The target was a DUF5318 domain-containing protein from Actinomadura.

Target sequence: MRPRLVVDYGLAKRAALAELRSGSLTRDDACDAHPYLLRAAKHHGEPTEAPCPVCERERLTHVTYVYGDELGRYEGRVKATAELAAMDREYGEFRVYVVEVCQSCAWNHLAMSYVLGHGE

Starting nanobody, numbered sequentially along its chain: EVQLVESGGGLVQPGGSLRLSCAASGFTVSSASFGWFRQAPGQEREFVALIVAYSDNTDYSDSAKGRFTISRDNAKNTVYLQMNSLKPEDTGVYFCAAHLGQGVVPDSELYNYWGQGTQVTVSS

Computed backbone of the complex, before any changes:
Amino acid sequence: MRPRLVVDYGLAKRAALAELRSGSLTRDDACDAHPYLLRAAKHHGEPTEAPCPVCERERLTHVTYVYGDELGRYEGRVKATAELAAMDREYGEFRVYVVEVCQSCAWNHLAMSYVLGHGE
Amino acid sequence: EVQLVESGGGLVQPGGSLRLSCAASGFTVSSASFGWFRQAPGQEREFVALIVAYSDNTDYSDSAKGRFTISRDNAKNTVYLQMNSLKPEDTGVYFCAAHLGQGVVPDSELYNYWGQGTQVTVSS
């Protein structure tokens, strides 16, 4: 599996957390994961070792979404990371979004995105 | 109250350009992520572009890449979609959407706030 156009959202995350600490971003606004995202985290989420940066009571869950015109019925679906290698071989170019979610306080943020598929 | 108001739509010839605006009120555009979505008659709403809060990180649909640019102007509290090299298949109602948290993806169902839409028609 050969990810391309990798984006790490760590700098944006640090900026959001700084605004939360200063009070410019409220907890209600930062911890507003949509109910559909929380359901995806509960049923399809993959645990991480990282504690939630806001509540510190729970470890973050990753939810992985796939998008691309070449995906047909899989467009916009949540996938386990283990499924991506087969999809990389089977489909033309598609985008992967990894979202971190705290199932306790509803913190949510993009963790990374990248491109997979037959593109060179 | 959070409000998003789109403007800048219109009729344009193929190959032309338009700039859509999304004026935000009730929050600061730098602290939210935004998406542009469009809907043609008889079609489902589709993703066009997104911009992530507190950053210049953007992403685009395959059909928009290389032709469209999403941006924001914090001084005017406004998000833009610059559309170049327009084609008839770009015709539709364009919607601005916002998510105040930062877990944005190209899924319209994950955005909390929506504008009314602005019509774009590309016709020769």

All structures and effects described here were predicted by a model, and none was checked by experiment.

The first variant changed proline 106 to threonine in the binder's CDR3 loop, where the proline rested against the target's Tyr67 and Tyr97. It was predicted to bind far worse than the starting design, which remained the reference. The model could not place it reliably. Threonine is more polar and lacks proline's backbone-locking ring, so packing or loop shape may have suffered.

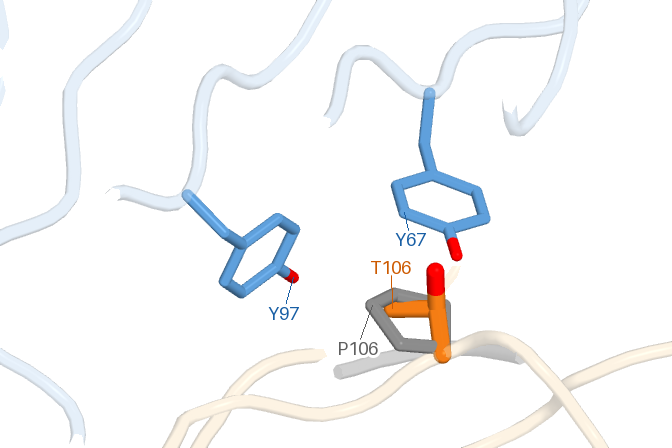
Proline 106 (gray) to threonine (orange), overlaid on the reference pose, with target Tyr67 and Tyr97 in blue. In every panel, a dashed line is a polar contact in that particular model; the discussion ignores those that don't recur across predictions.

In CDR2, an edit took aspartate 59 to lysine. The aspartate formed a salt bridge with target Arg95 and a hydrogen bond with target Tyr97. Predicted affinity was much lower, and no dependable complex emerged. Reversing the charge probably turned attraction to the arginine into repulsion.

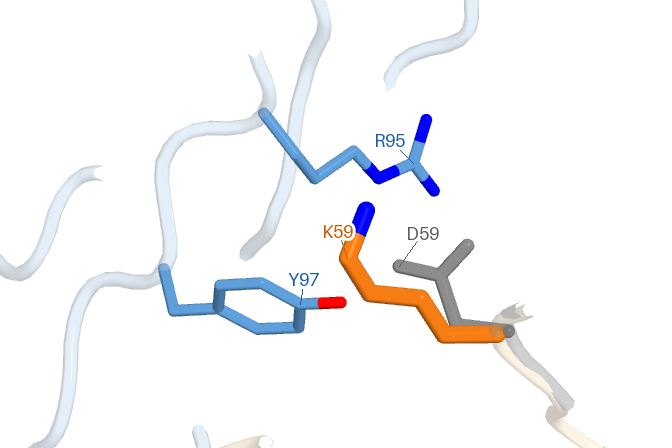
Aspartate 59 to lysine, overlaid on the reference pose, beside target Arg95 and Tyr97.

Changing proline 106 to tryptophan put a large aromatic group where the proline met target Tyr67 and Tyr97. By the model, this variant was far less likely to bind. Its placement was uncertain, but the result suggested that extra hydrophobic surface could not replace proline's compact shape.

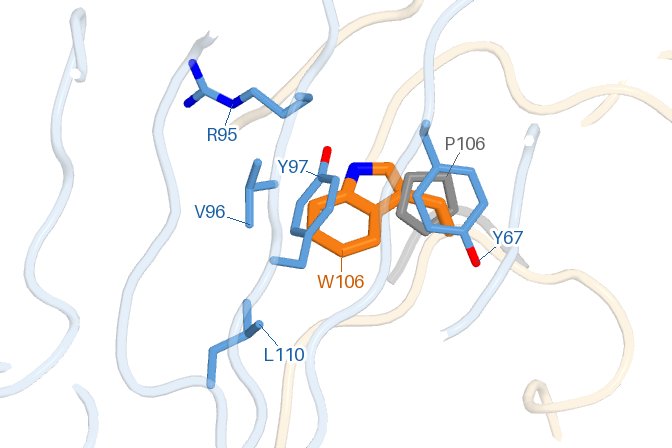
Proline 106 to tryptophan, overlaid on the reference pose, near target Tyr67, Arg95 and Tyr97.

Next came tyrosine 54 to leucine in CDR2. The tyrosine lay across Ala15, Ala16 and Glu19 of a target helix and reached target Leu25. The variant was expected to be a weaker binder. Its contacts could not be assigned with confidence, though leucine may cover this patch less well than a broad, flat ring.

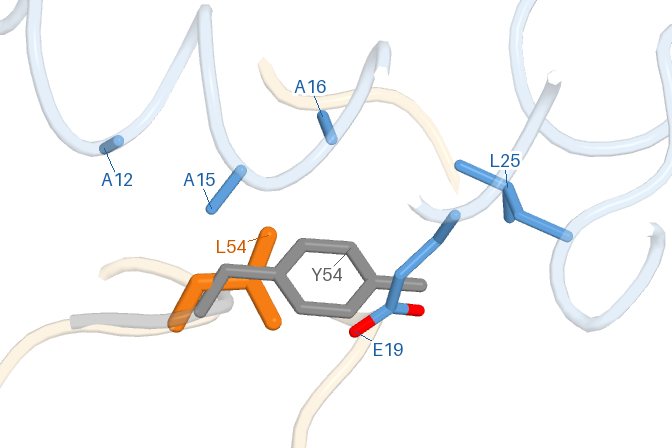
Tyrosine 54 to leucine, with target Ala15, Ala16, Glu19 and Leu25.

The CDR3 edit of valine 104 to phenylalanine enlarged a side chain that only grazed the target's Tyr97 and Leu110. Predicted affinity fell sharply, and the model found no convincing arrangement. Light contact need not mean spare room: the ring may have crowded the target or its own loop.

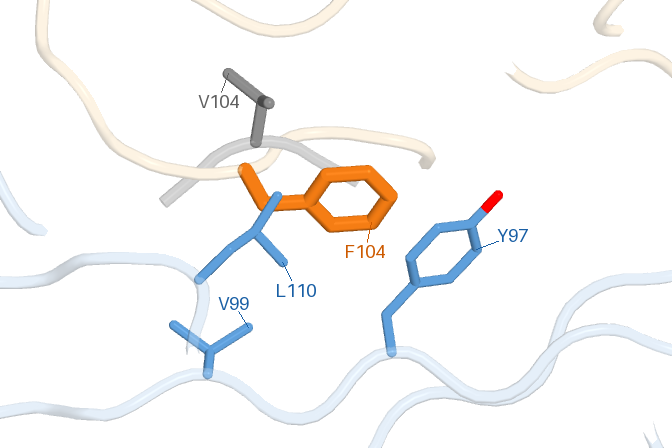
Valine 104 to phenylalanine, near target Tyr97, Val99 and Leu110.

Another CDR3 variant changed aspartate 107 to phenylalanine. The aspartate hydrogen-bonded to target Tyr67 through its backbone. This variant was predicted to bind better and became the reference. The new ring nestled against target Tyr65, Tyr67 and Arg77, although the backbone bond was no longer seen. Target Tyr67 also gained contact with the binder's framework residue Phe47 and lost it with binder Val105. Phenylalanine probably suited this site because aromatic rings pack well against both tyrosine and the flat end of arginine.

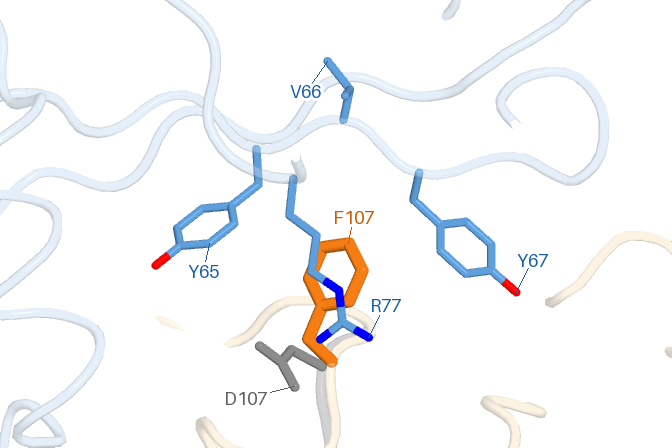
Aspartate 107 to phenylalanine, with target Tyr65, Tyr67 and Arg77.

With Phe107 carried forward, the next edit was glutamate 109 to tryptophan in CDR3. The glutamate leaned on target Tyr36, and its backbone hydrogen-bonded to target His34. Predicted affinity was lower. Tryptophan kept those contacts and added packing against target His34 and Tyr65, while binder Lys65 gained a salt bridge to target Glu93. However, binder His99 lost its hold on target Asp32 and Asn108, and binder Tyr54 lost target Leu25. The bulk, or the missing charge, may have cost more than the new contacts returned.

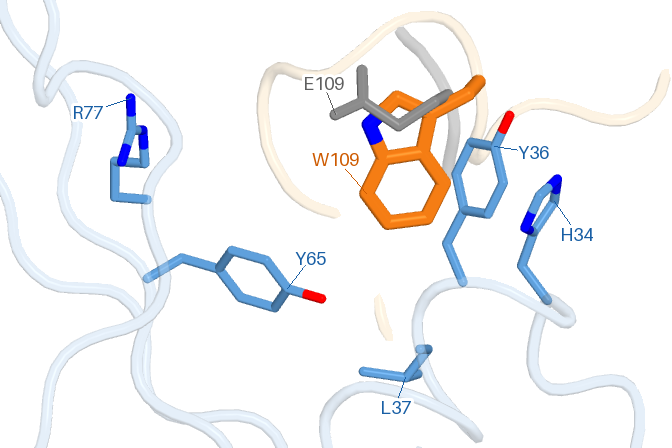
Glutamate 109 to tryptophan, among target His34, Tyr36, Tyr65 and Arg77.

Changing glycine 101 to leucine added a side chain where the CDR3 backbone hydrogen-bonded to the target's Asp29 backbone and to its Asp32. The variant was expected to be a much weaker binder. No trustworthy pose resulted, perhaps because this close approach left no room for leucine.

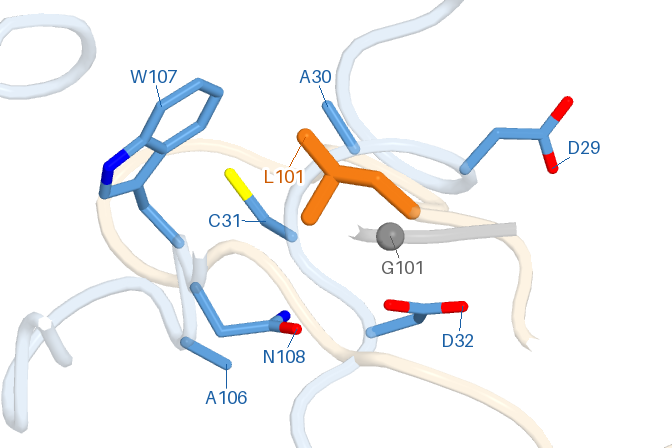
Glycine 101 to leucine, overlaid on the reference pose, near target Asp29, Asp32 and Asn108.

The edit of phenylalanine 107 to proline replaced the ring lying against target Tyr65, Tyr67 and Arg77. The model judged binding far less likely. Proline touched target Tyr65 and Gly76 but no longer Tyr67 or Arg77, suggesting that the aromatic ring's reach mattered. A second consecutive proline may also have distorted the loop.

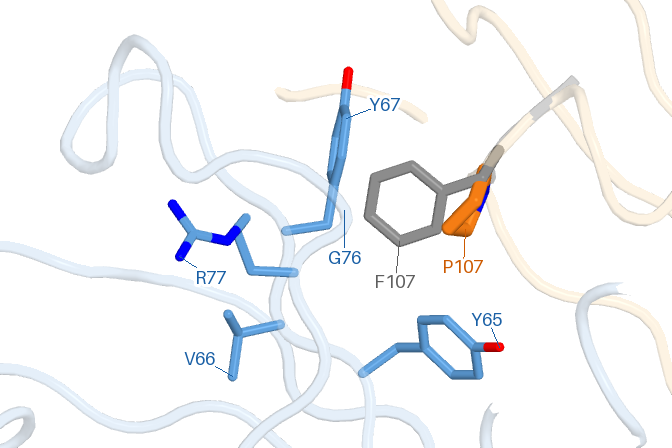
Phenylalanine 107 to proline, with target Tyr65, Tyr67, Gly76 and Arg77.

Farther along CDR3, a variant changed asparagine 112 to arginine. The asparagine hydrogen-bonded to target Asp32, including its backbone. Predicted affinity was essentially unchanged, and the reference was kept. Arginine merely brushed target Asp32 and His34, forming no salt bridge, and binder Tyr54 slipped off target Leu25. The asparagine's bonds apparently contributed little overall.

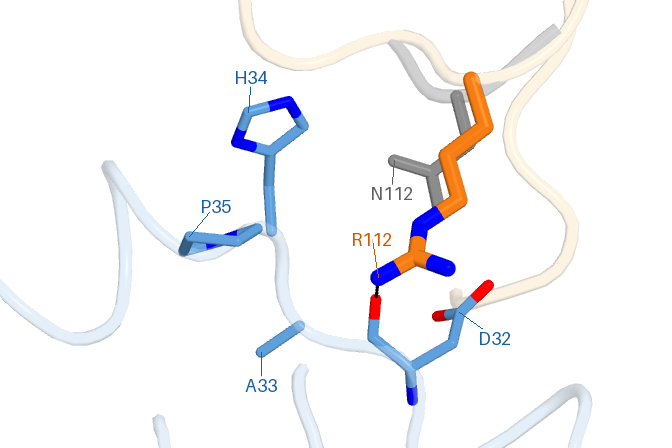
Asparagine 112 to arginine, beside target Asp32 and His34.

Glycine 101 to serine introduced a small polar group at the position whose backbone bonded to target Asp29 and Asp32. This variant was predicted to bind much worse. Serine kept the backbone bond to target Asp32 and added side-chain bonds to Asp32 and Asn108, but lost the Asp29 bond. Binder Gln102 also lost its backbone pairing with target Asn108, and binder Tyr54 its contact with target Leu25. As with leucine, the loop probably needed a close fit or backbone shape that glycine allowed.

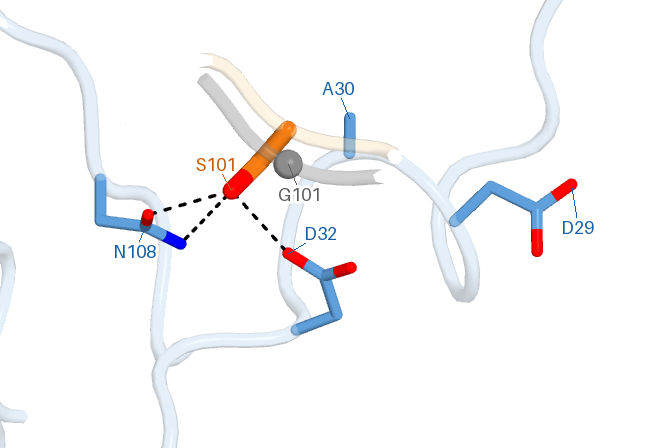
Glycine 101 to serine, with target Asp29, Asp32 and Asn108.

Nearby, glycine 103 to asparagine altered a CDR3 residue whose backbone hydrogen-bonded to target Asn108. Binding was far less likely, by the model, which could not settle on a pose. A side chain here may have pushed the loop away from the target strand.

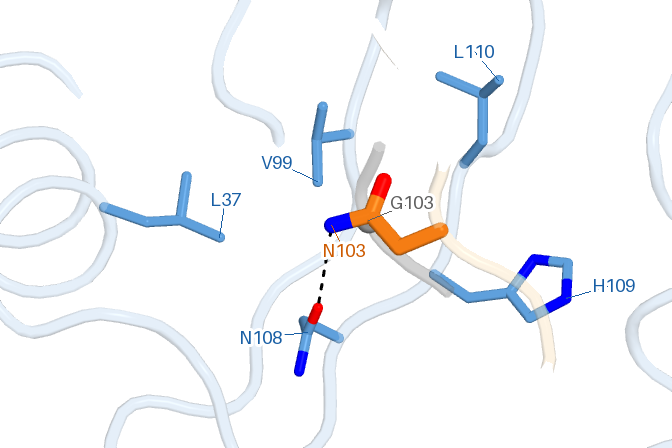
Glycine 103 to asparagine, near target Val99, Asn108, His109 and Leu110.

Between those glycines, an edit took glutamine 102 to arginine. The glutamine lay against target His109, and its backbone paired with that of target Asn108 and Leu110. Predicted affinity dropped steeply. Arginine nevertheless retained these contacts and reached target Leu25, which binder Tyr54 no longer touched. The contacts did not explain so large a drop, since Tyr54 had lost the same contact harmlessly in the Arg112 variant.

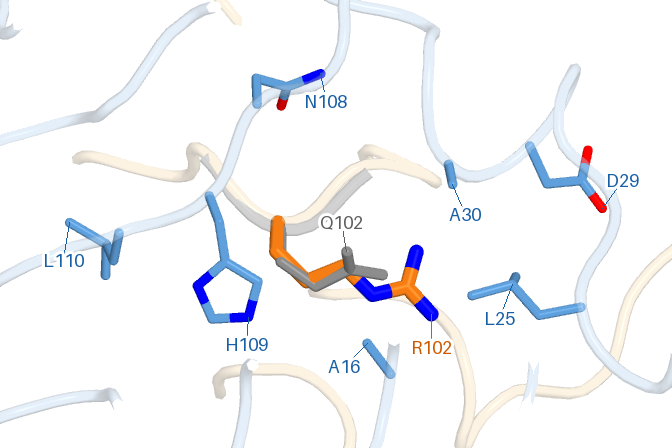
Glutamine 102 to arginine, with target Leu25, Asn108, His109 and Leu110.

Proline 106 to valine placed a similarly sized hydrophobic residue at the contact with target Tyr67 and Tyr97. The result was expected to be a far weaker binder. Valine still touched both tyrosines, so simple contact seemed insufficient. Together with threonine and tryptophan, it pointed to proline's ring shape or backbone restraint as the important feature.

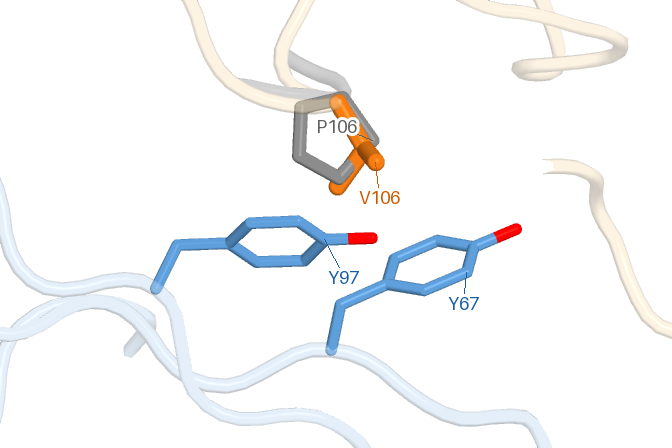
Proline 106 to valine, beside target Tyr67 and Tyr97.

Changing glutamate 109 to valine shortened and neutralized the residue that met target His34 and Tyr36. The variant was predicted to bind worse. Valine preserved both contacts, but binder Leu110 parted from target Tyr36, and binder Tyr54 from target Leu25. Since large and small hydrophobic replacements both fell short, glutamate's negative charge near target Arg77 may have been useful.

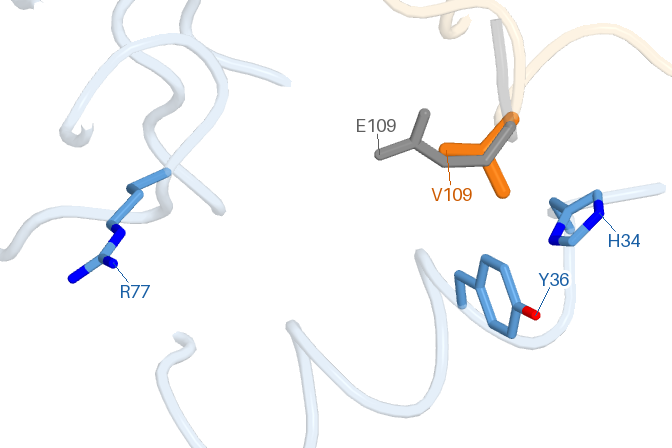
Glutamate 109 to valine, with target His34, Tyr36 and Arg77.

The edit of glutamine 102 to glycine removed the side chain resting on target His109, at the position paired with the target backbone at Asn108 and Leu110. Predicted affinity was higher, making this the new reference. The His109 contact disappeared, the backbone pairing survived, and binder Asp62 gained a hydrogen bond to the backbone of target Asp69. Given the arginine result, this position seemed to work through its backbone, which may have settled more easily without a long side chain.

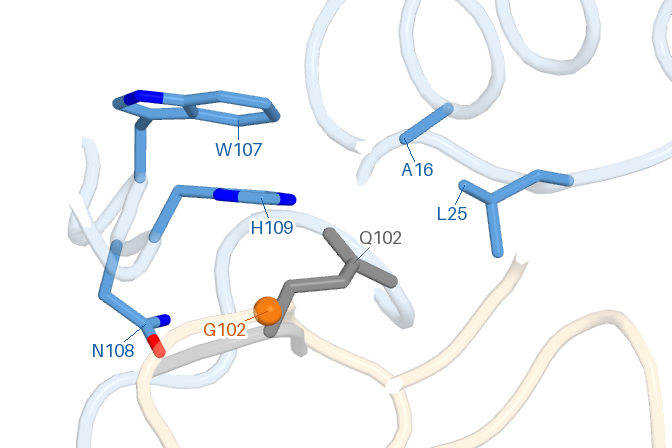
Glutamine 102 to glycine, near target Leu25, Asn108 and His109.

On the reference carrying Gly102 and Phe107, a variant changed leucine 100 to histidine in CDR3. The leucine touched target Asp29 and made a backbone hydrogen bond to target Asp32. Expected to be a stronger binder, the variant became the reference. Histidine made the same contacts, while binder Asp62 lost its new bond, so the contacts offered no clear explanation. A polar ring may simply suit these acidic surroundings better than leucine.

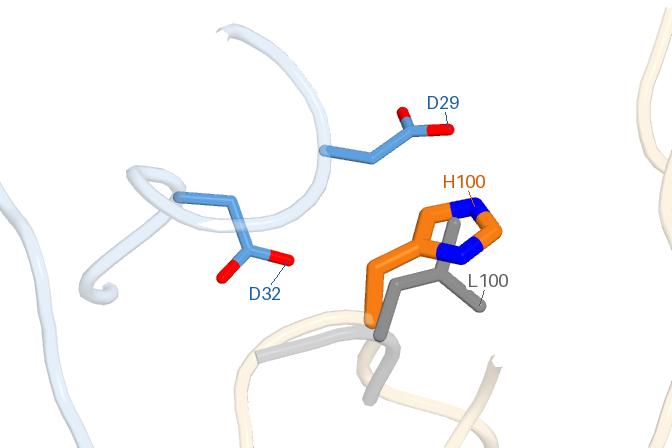
Leucine 100 to histidine, beside target Asp29 and Asp32.

The best design combined aspartate 107 to phenylalanine, glutamine 102 to glycine and leucine 100 to histidine. It was predicted to bind far better than the starting nanobody, with a confidently modelled interface.

Final sequence: EVQLVESGGGLVQPGGSLRLSCAASGFTVSSASFGWFRQAPGQEREFVALIVAYSDNTDYSDSAKGRFTISRDNAKNTVYLQMNSLKPEDTGVYFCAAHHGGGVVPFSELYNYWGQGTQVTVSS

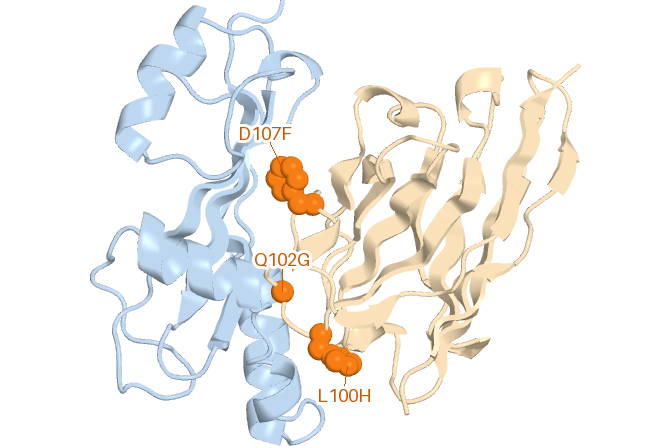
The whole final complex, with the target pale blue, the binder pale orange and side chains that differ from the start as orange spheres.

Against this target, the predictions favored a CDR3 that brought its backbone close to the surface. Glycines at binder positions 101 to 103 hydrogen-bonded to target Asp32, Asn108 and Leu110, with a polar histidine at 100 beside target Asp29. The target's tyrosine-rich patch of Tyr65, Tyr67 and Tyr97 was best served by a rigid proline at binder position 106 and an aromatic ring at 107. In CDR2, the model preferred Tyr54's ring over the target helix and acidic Asp59 opposite target Arg95. It also favored keeping binder Glu109, which formed a salt bridge with target Arg77 in the final complex.

The predictions argued against adding side chains at binder positions 101 and 103, enlarging 102 or 104, replacing Pro106, putting proline at 107, reversing the charge at 59 or making 109 hydrophobic. Extra contacts alone were a poor guide, and preserving the fit of the CDR3 backbone appeared to matter more.